Our target was a cupin-like domain-containing protein from Burkholderia, and the sequence we worked with may represent just one of its domains. The binding site ran across a set of β-strands and took in the neighbouring loops and a short helical stretch.

The target sequence: MGRRDFSACTRLHRVFLHAFIGQVIGSKRFVLYRPDDAEYLYPGACFNMFQIARFDPFRPDLTKFPLAKRAKSIECELHPGELLILPAGWFHTVRGDGAVMSVNRFMREDAWAVLSTRSGLEARQG

We began with a 65-residue minibinder built from three strands and two helices: MIKEEEKEATKEEVKEALKEFLEFAKENGLKMIVKAASKSLKPEKKPVNSLDELIDFVEKVLKEN

Co-folded model of the target and the binder:
């Protein structure tokens, strides 16, 4: 179990926190899905603000998971010096390219909030 | 293996981490490019050169997505 492609997680999953992923060594390939597509990804139970989906976009099995045809993926690569912002509730899965290293931070949905009203209230920055 | 911190962070801790990452990229001659998940299904991508620029983009992404 100790040797693998050094990915953060091999299963498609989400957290209910905003994620900031900074790439330091090597490159990672991300496949992302919107929260609106959750029902098409065969999600399991939520545990500790964490939810795994049974569908694997890197080994798709549309006979077993036919609803996944309705999900729309976003693919992106993250190279050293690049940062990915992943809003709370978005699904992702990752494959690394050899030896990889990222640094991650997670933040509550409302901790970065800017209060925006129709005219009267504005969030403070800072 | 992979060193990932999964603890919840405050806004101030996130800002400090973003600052440190920007400095890391500059010190190593790396292009600082921010990418974001987007409901338009086309990932947003923006080169940034300052912390203020980075923070503005983060706020935009989180508000819109």
């Amino acid at each position: 179990m100790g040797r693998r492609d050094f990915s953060a997680c091999t299963r498609l999953h989400r957290v209910f926190l905003h994620a900031f992923i900074g790439q330091v060594i090597g490159s990672k390939r991300f496949v992302l899905y919107r929260p609106d597509d959750a029902e098409y990804l065969y999600p399991g139970a939520c545990f500790n603000m964490f939810q795994i989906a049974r569908f694997d976009p890197f080994r798709p099995d549309l006979t077993k998971f036919p609803l996944a045809k309705r999900a729309k993926s976003i693919e992106c690569e993250l190279h050293p010096g690049e940062l990915l912002i992943l809003p709370a509730g978005w699904f992702h899965t990752v494959r690394g390219d050899g030896a990889v290293m990222s640094v991650n931070r997670f933040m509550r949905e409302d901790a970065w909030a800017v209060l925006s009203t129709r005219s009267g209230l504005e969030a403070r920055q800072g | 293996m992979i060193k990932e911190e999964e603890k919840e962070a405050t806004k101030e801790e996130v800002k400090e981490a973003l600052k440190e990452f920007l400095e890391f990229a500059k010190e190593n001659g790396l292009k600082m490019i921010v990418k974001a998940a987007s409901k338009s299904l086309k990932p947003e991508k923006k080169p940034v050169n300052s912390l203020d620029e980075l923070i503005d983009f983060v706020e935009k992404v989180l508000k819109e997505n």

Nothing here was measured at the bench: all the structures and binding outcomes were computed predictions. At each step a script made substitutions in the parent, meaning the best design so far, and the variant replaced that parent only if it came out ahead.

## Step 1: F24I/V34I

Binder Phe24, in the first helix, rested against target Val24, while Val34, in the second strand, met the target's Leu83 and Ile85. The predicted affinity of F24I/V34I came out far behind the parent's. Ile34 kept both partners, but Ile24 made no stable contact. A shorter, β-branched side chain may have suited this helical position poorly, although crowding at 34 was also possible.

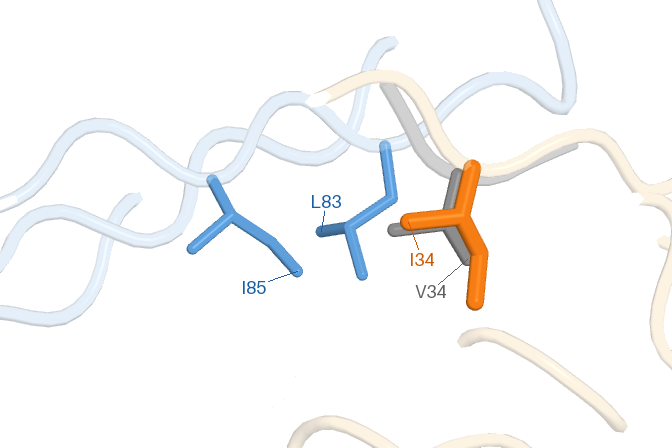
V34I beside target Leu83 and Ile85, with the old side chain gray, the new one orange and the target's residues blue. Dashes in these pictures mark polar contacts in a single prediction; the discussion ignores those that don't recur across predictions.

## Step 2: A36H/L62V

Binder Ala36, in the second strand, only grazed target Leu84 and Ile85. Leu62, in the second helix, lay against the target's His18, Pro87 and Trp112. The modelled grip of A36H/L62V loosened. The binder shifted, bringing its Phe21 onto target Val103. His36 added no contact and Val62 no longer reached Pro87, so valine was perhaps too short.

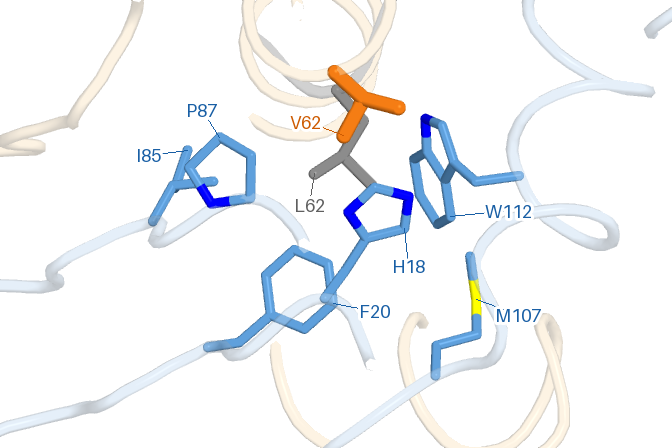
L62V among target residues including His18, Pro87 and Trp112.

## Step 3: E6V/L54H

In the binder's first strand, Glu6 leaned on target Phe106; in its second helix, Leu54 just brushed target Leu83. For E6V/L54H, the predicted result was a large loss of binding. Val6 kept Phe106 and added target Leu17, and His54 stayed marginal, but binder Met32 lost Leu83. A polar histidine may have disturbed the hydrophobic packing nearby.

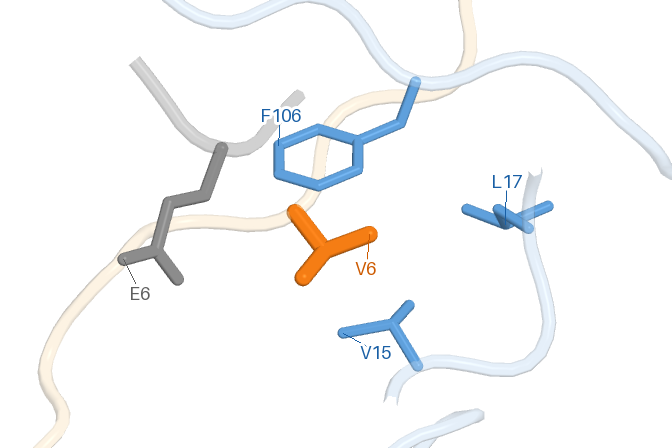
E6V with target Val15, Leu17 and Phe106.

## Step 4: K15F/A37Y

Binder Lys15, in the first helix, lay along target Trp112. Ala37, in the second strand, touched target Trp90 and formed a backbone hydrogen bond with Ile85. With K15F/A37Y, computed affinity diminished.

Phe15 met target Leu115 instead. Tyr37 spread over the target's Leu32, Ile74, Cys76, Leu84 and Trp90, but gave up the backbone bond. The binder moved, and its Ile33, Pro43 and Phe57 lost packing contacts, suggesting that the added bulk had displaced its neighbours.

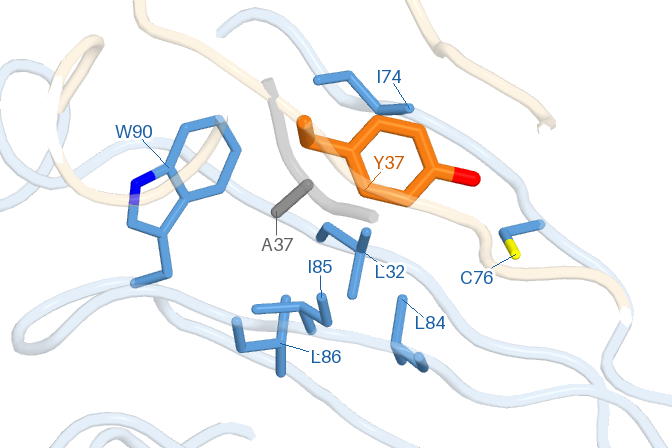
A37Y amid target residues including Leu32, Ile74, Cys76, Leu84 and Trp90.

## Step 5: A36Y/E59D

Binder Ala36 again sat at the fringe of target Leu84 and Ile85, and Glu59, in the second helix, hardly reached target Trp112. The expected affinity of A36Y/E59D fell behind the parent's. Both new residues remained peripheral. Binder Asn65 gained a hydrogen bond to target Trp90, while Phe57 lost Ile85. The contacts gave no clear explanation, though both rings tried at 36 had appeared in poorer variants.

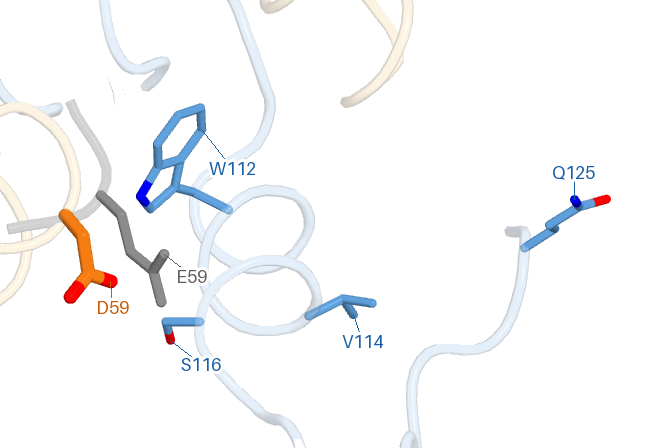
E59D near target Trp112, Val114, Ser116 and Gln125.

## Step 6: F21A/F57W

Binder Phe21, in the first helix, covered the target's Gly22, Gln23, Gly81, Glu82 and Leu83. Phe57, in the second helix, rested on target Ile85. The predicted grip of F21A/F57W loosened sharply.

Ala21 held nothing steadily, Trp57 only skimmed Ile85, and binder Phe24 replaced Leu30 against target Gly81. Glycines leave a surface on which a ring can lie flat, and a methyl group probably could not fill that space, though Trp57 may have shared the blame.

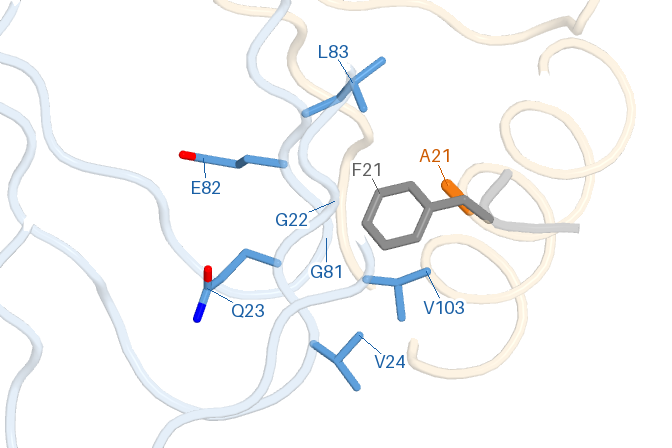
F21A facing target residues including Gly22, Gln23, Gly81, Glu82 and Leu83.

## Step 7: V14P/K39P

Binder Val14, in the first helix, sat against target Phe20 and Met107, while the loop residue Lys39 lightly touched target Arg34 and Trp90. Modelled binding for V14P/K39P showed a loss relative to the parent.

Pro39 stayed marginal, and Pro14 traded Phe20 for Trp112 and Leu115 as the binder shifted. Binder Glu20 gained a salt bridge to target Arg105, but Ala9 lost its backbone bond to Phe106. Proline lacks the amide hydrogen a helix uses, so it may have distorted this region.

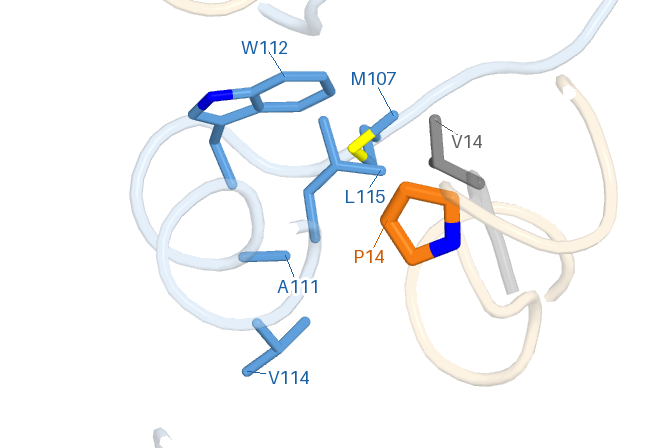
V14P, with the old binder overlaid on the new pose, near target Met107, Trp112 and Leu115.

## Step 8: I2L/A37V

Binder Ile2, in the first strand, touched target Phe6 and Val100, and Ala37 had its contacts with target Ile85 and Trp90. I2L/A37V roughly retained the parent's predicted affinity and was not carried forward. Leu2 had no lasting partner. Val37 lost the backbone bond but met Ile74, Pro87 and Trp90. Either the changes offset each other, or neither mattered much.

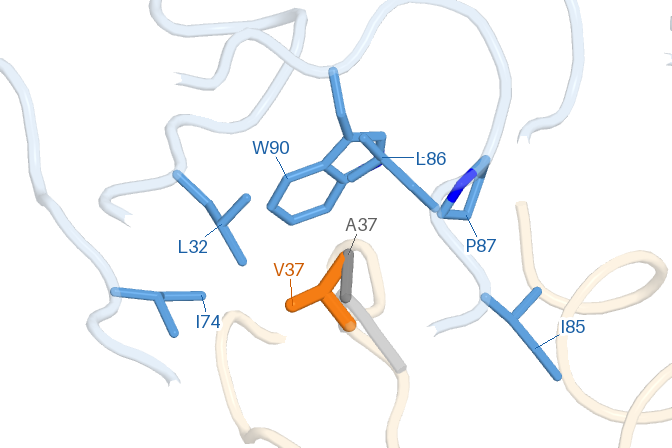
A37V with target residues including Ile74, Pro87 and Trp90.

## Step 9: E8K/F24M

Binder Glu8, in the first strand, formed a salt bridge with target Arg108, and Phe24 lay on target Val24. The computed affinity of E8K/F24M came out behind the parent's. Met24 preserved its contact, whereas Lys8 had no steady partner. A positive charge near arginine was a plausible liability, as was the loss of the ring at 24.

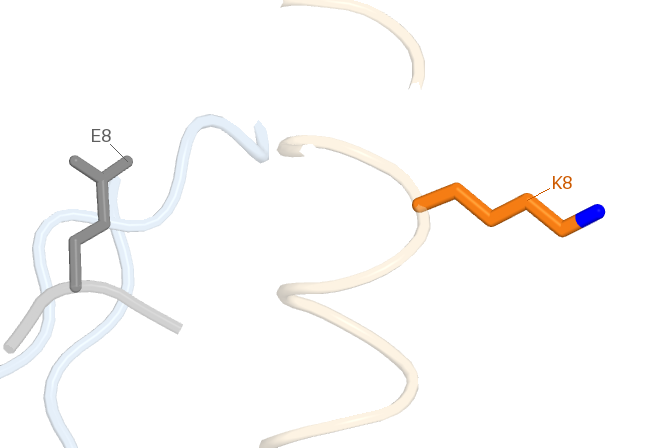
E8K, with the old binder overlaid on the new pose and no target residue near enough to draw.

## Step 10: E4R/F24L

Binder Glu4, in the first strand, touched target Ala8 and paired with Lys28. Phe24, the neighbour of target Val24, was changed alongside it. The modelled grip of E4R/F24L loosened greatly. Arg4 lost both partners, perhaps repelled by the lysine. Leu24 still reached Val24, but binder Leu30 left target Gly81. Every replacement of Phe24 had now accompanied a decline, hinting that the ring mattered beyond simply touching the valine.

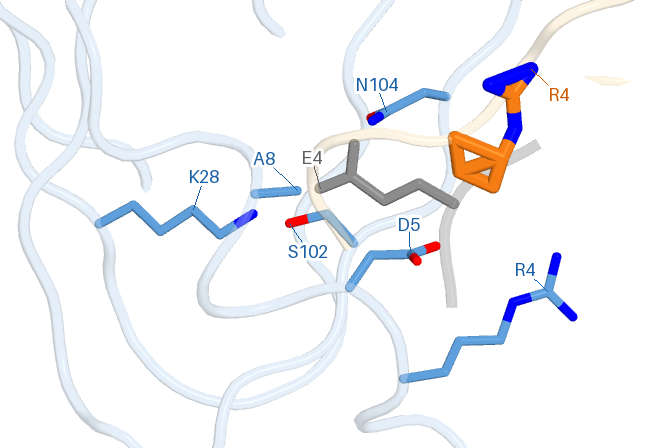
E4R near target residues including Ala8, Lys28 and Asn104.

## Step 11: E4N/L62Y

These substitutions replaced binder Glu4, the partner of target Ala8 and Lys28, and Leu62, which met target His18, Pro87 and Trp112. For E4N/L62Y, the prediction was a loss of binding.

Asn4 made no stable contact. Tyr62 left Trp112, added Ile85 and Met107, and hydrogen-bonded to the backbone of target Ala19. Meanwhile binder Val14 and Val58 both lost target Phe20, and Leu18 moved onto it from Leu83. Where valine had seemed too small, tyrosine may have been too large.

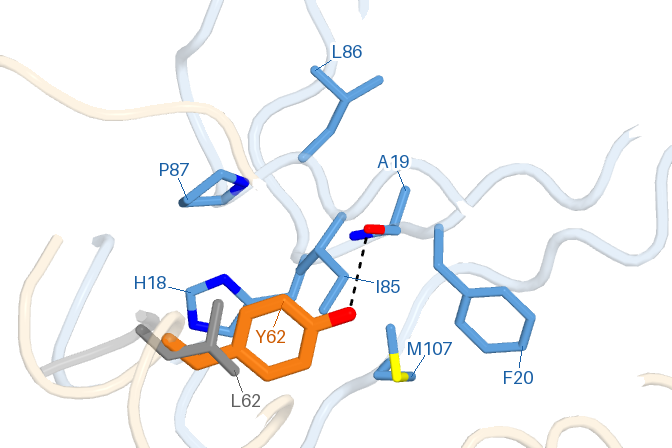
L62Y among target residues including His18, Ala19, Phe20, Ile85, Pro87 and Met107.

## Step 12: P43I/I55L

Binder Pro43, in the third strand, touched target Ile74, and Ile55, in the second helix, lay at the edge of target Trp112. With P43I/I55L, predicted affinity improved, and this variant became the parent.

Ile43 reached both Ile74 and Cys76, while Leu55 remained peripheral. Binder Lys39 gained a backbone hydrogen bond to target Arg34, although Ala37 lost its bond to Ile85. Isoleucine favors strands and could cover more of this hydrophobic patch, but leucine also suits helices, so either might have helped.

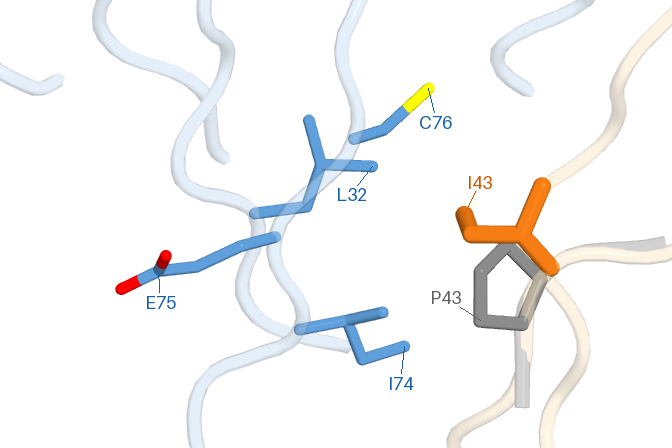
P43I beside target Leu32, Ile74, Glu75 and Cys76.

## Step 13: E8Y/L18Y

In the new parent, binder Glu8 only skirted target Leu17, Phe106 and Arg108. Leu18, in the first helix, rested on target Leu83. The expected affinity of E8Y/L18Y came out behind this parent's. Yet Tyr8 settled against Leu17 and Arg108, Tyr18 added Phe20, and binder Leu54 reached Leu83. These extra contacts did not explain the decline.

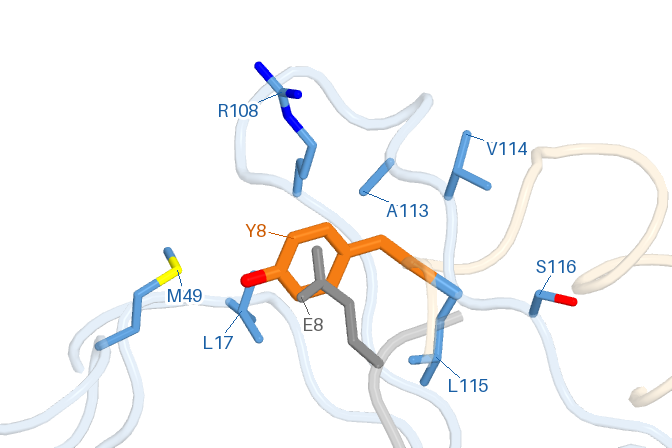
E8Y near target residues including Leu17 and Arg108.

## Step 14: K3W/A37P

Binder Lys3, in the first strand, made only glancing contact with target Ser102, and Ala37 now touched just Trp90. The predicted grip of K3W/A37P tightened, making it the next parent.

Trp3 lay against target Met101 and formed backbone hydrogen bonds with Val100 and Ser102, while binder Met1 also bonded to Val100. Pro37 nestled among the target's Leu32, Leu86, Pro87 and Trp90. Better strand pairing and a compact ring in a hydrophobic pocket were both plausible causes. Proline may also have cost little here, since the backbone bond at 37 was already gone.

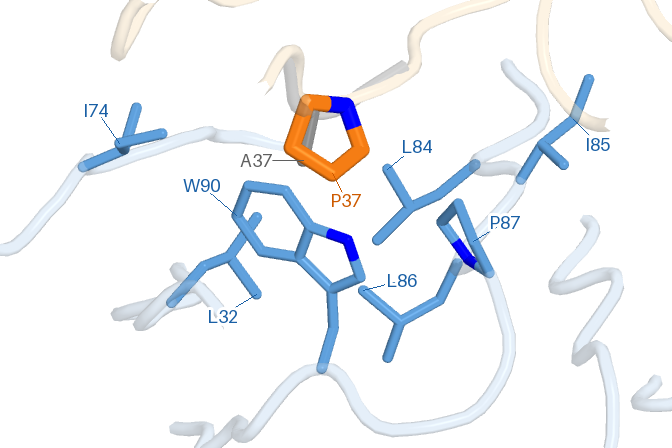
A37P surrounded by target residues including Leu32, Leu86, Pro87 and Trp90.

## Step 15: E5D/K11V

Binder Glu5, in the first strand, paired its backbone with target Ser102 and Asn104 and its charge with Arg105. Lys11, in the first helix, lay across target Met107, Trp112 and Leu115. Computed binding for E5D/K11V was about at parity, so the parent stayed. Asp5 kept those bonds and added contacts with Val103 and Arg105, while Val11 exchanged Trp112 for Ala111. Preserving the acid and the nonpolar contact apparently sufficed.

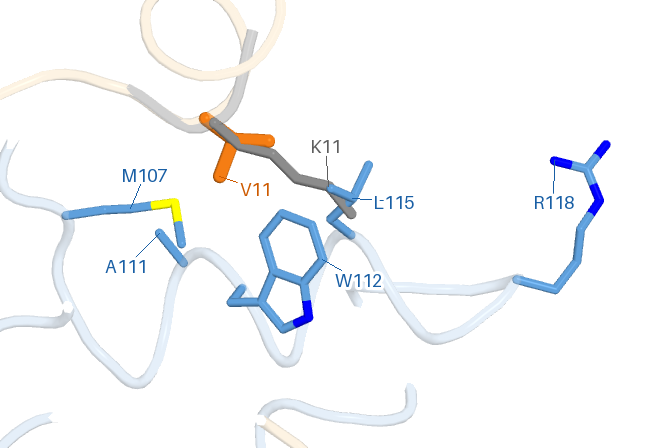
K11V near target residues including Met107, Ala111, Trp112 and Leu115.

## Step 16: E4Q/L41I

Binder Glu4 now bridged to target Lys28 and hydrogen-bonded to Asn104. Leu41, in the third strand, met target Arg34, Lys72 and Ile74. E4Q/L41I roughly retained the parent's modelled affinity without replacing it. Ile41 kept the same partners, and Gln4 merely brushed Ser102. The salt bridge thus looked dispensable here, which cautioned against blaming its loss alone for the earlier declines.

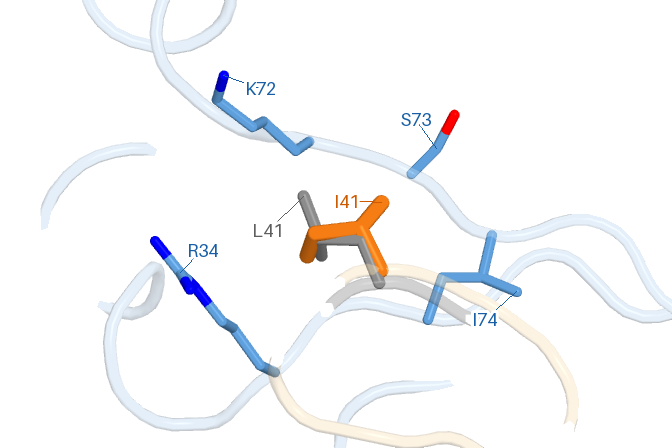
L41I beside target Arg34, Lys72, Ser73 and Ile74.

## Step 17: M1K/K39M

Binder Met1 and Lys39 both bonded through their backbones, to target Val100 and Arg34 respectively. The predicted affinity of M1K/K39M came out about even, and the parent stood. Both bonds survived, as one would expect of main-chain interactions. Met39 added packing against the target's Arg34, Pro35 and Trp90, and binder Leu55 reached Trp112, but Lys11 lost Leu115.

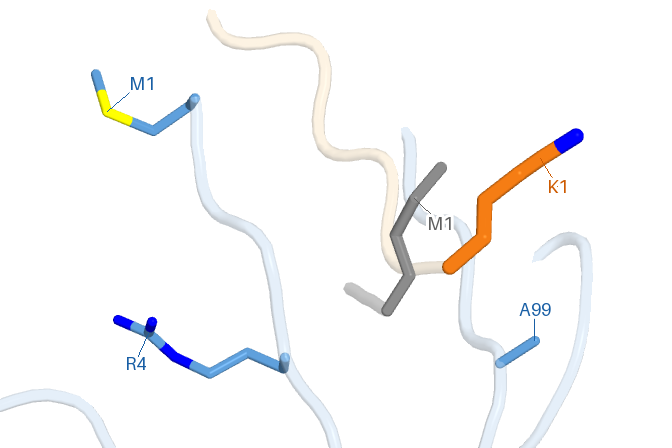
M1K near the target's Met1, Arg4 and Ala99.

## Step 18: I2D/K31H

Binder Ile2 touched target Val100, and the loop residue Lys31 scarcely reached target Gly81. The modelled grip of I2D/K31H neither tightened nor loosened appreciably, so the parent remained. His31 stayed peripheral and Asp2 found no steady partner. Binder Met1's backbone bond, Glu5's salt bridge and Lys11's contact with Leu115 also lapsed. As with leucine earlier, the side chain at 2 seemed to count for little.

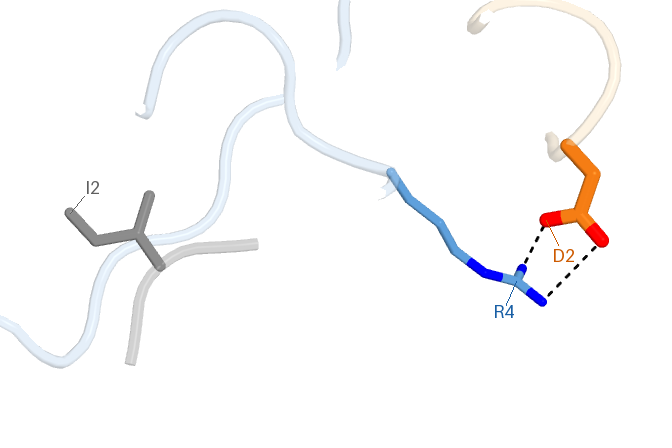
I2D, with the old binder overlaid on the new pose, near target Arg4.

## Step 19: I33L/P37R

Binder Ile33, in the second strand, touched target Glu82 and paired its backbone with Leu83. Pro37 occupied the pocket lined by target Leu32, Leu86, Pro87 and Trp90. For I33L/P37R, the predicted result was a large loss of binding.

Leu33 kept its contacts. Arg37 reached Ile74 but left Leu32 and Leu86, and nearby, binder Lys35 lost Cys76 and Lys39 lost its bond to Arg34. A long, charged side chain probably fitted poorly where the compact alanine, valine and proline had been accommodated.

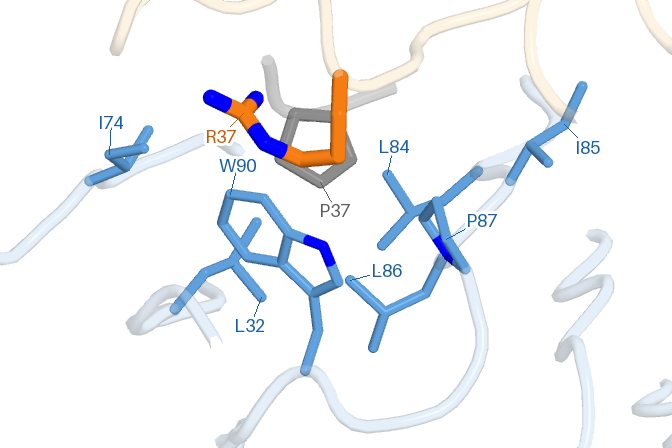
P37R among target residues including Leu32, Ile74, Leu86, Pro87 and Trp90.

## The design and its target

The best design was the one from step 14, carrying K3W/A37P/P43I/I55L. It was predicted to bind far better than the starting design, with a confidently modelled interface.

Its sequence: MIWEEEKEATKEEVKEALKEFLEFAKENGLKMIVKAPSKSLKIEKKPVNSLDELLDFVEKVLKEN

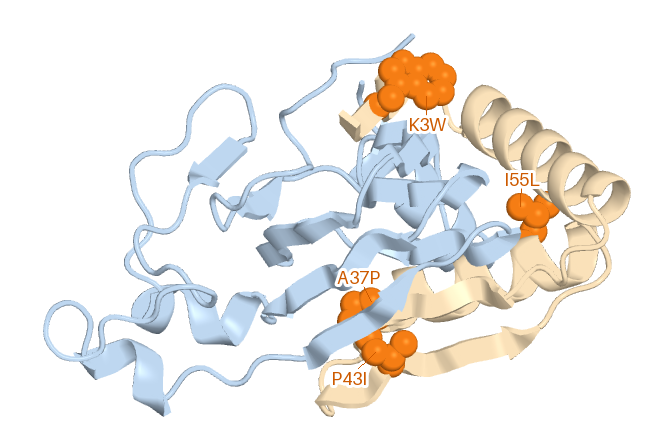
The whole final complex, with the target pale blue, the binder pale orange and the side chains that differ from the start as orange spheres.

Because substitutions always came in pairs, the lessons for single positions remained inferences. The predictions favored a binder that paired backbones with the target in two places: binder residues 1 to 9 along target Val100 to Phe106, and residues 33 to 35 along Leu83 to Ile85. Tryptophan at 3, against target Met101, suited the first pairing. Beyond the second, they favored a compact nonpolar residue at 37, with proline faring best, and isoleucine at 43 against target Ile74 and Cys76.

On the binder's helices, the predictions favored keeping phenylalanine at 21 over target Gly22 and Gly81, and at 24 beside target Val24. They also favored retaining the aliphatic residues at 14, 18, 58 and 62 around the target's Phe20, Leu83, Ile85 and Trp112. Binder positions 1, 2 and 31 looked permissive, and either acid served at 5.

What the predictions disfavored was bulk at binder positions 36 and 37, proline within the first helix, histidine at 54, a smaller or larger residue at 62, and positive charge at 4 or 8, near target Lys28 and Arg108. Above all, they favored side chains that fitted without pushing their neighbours off the target.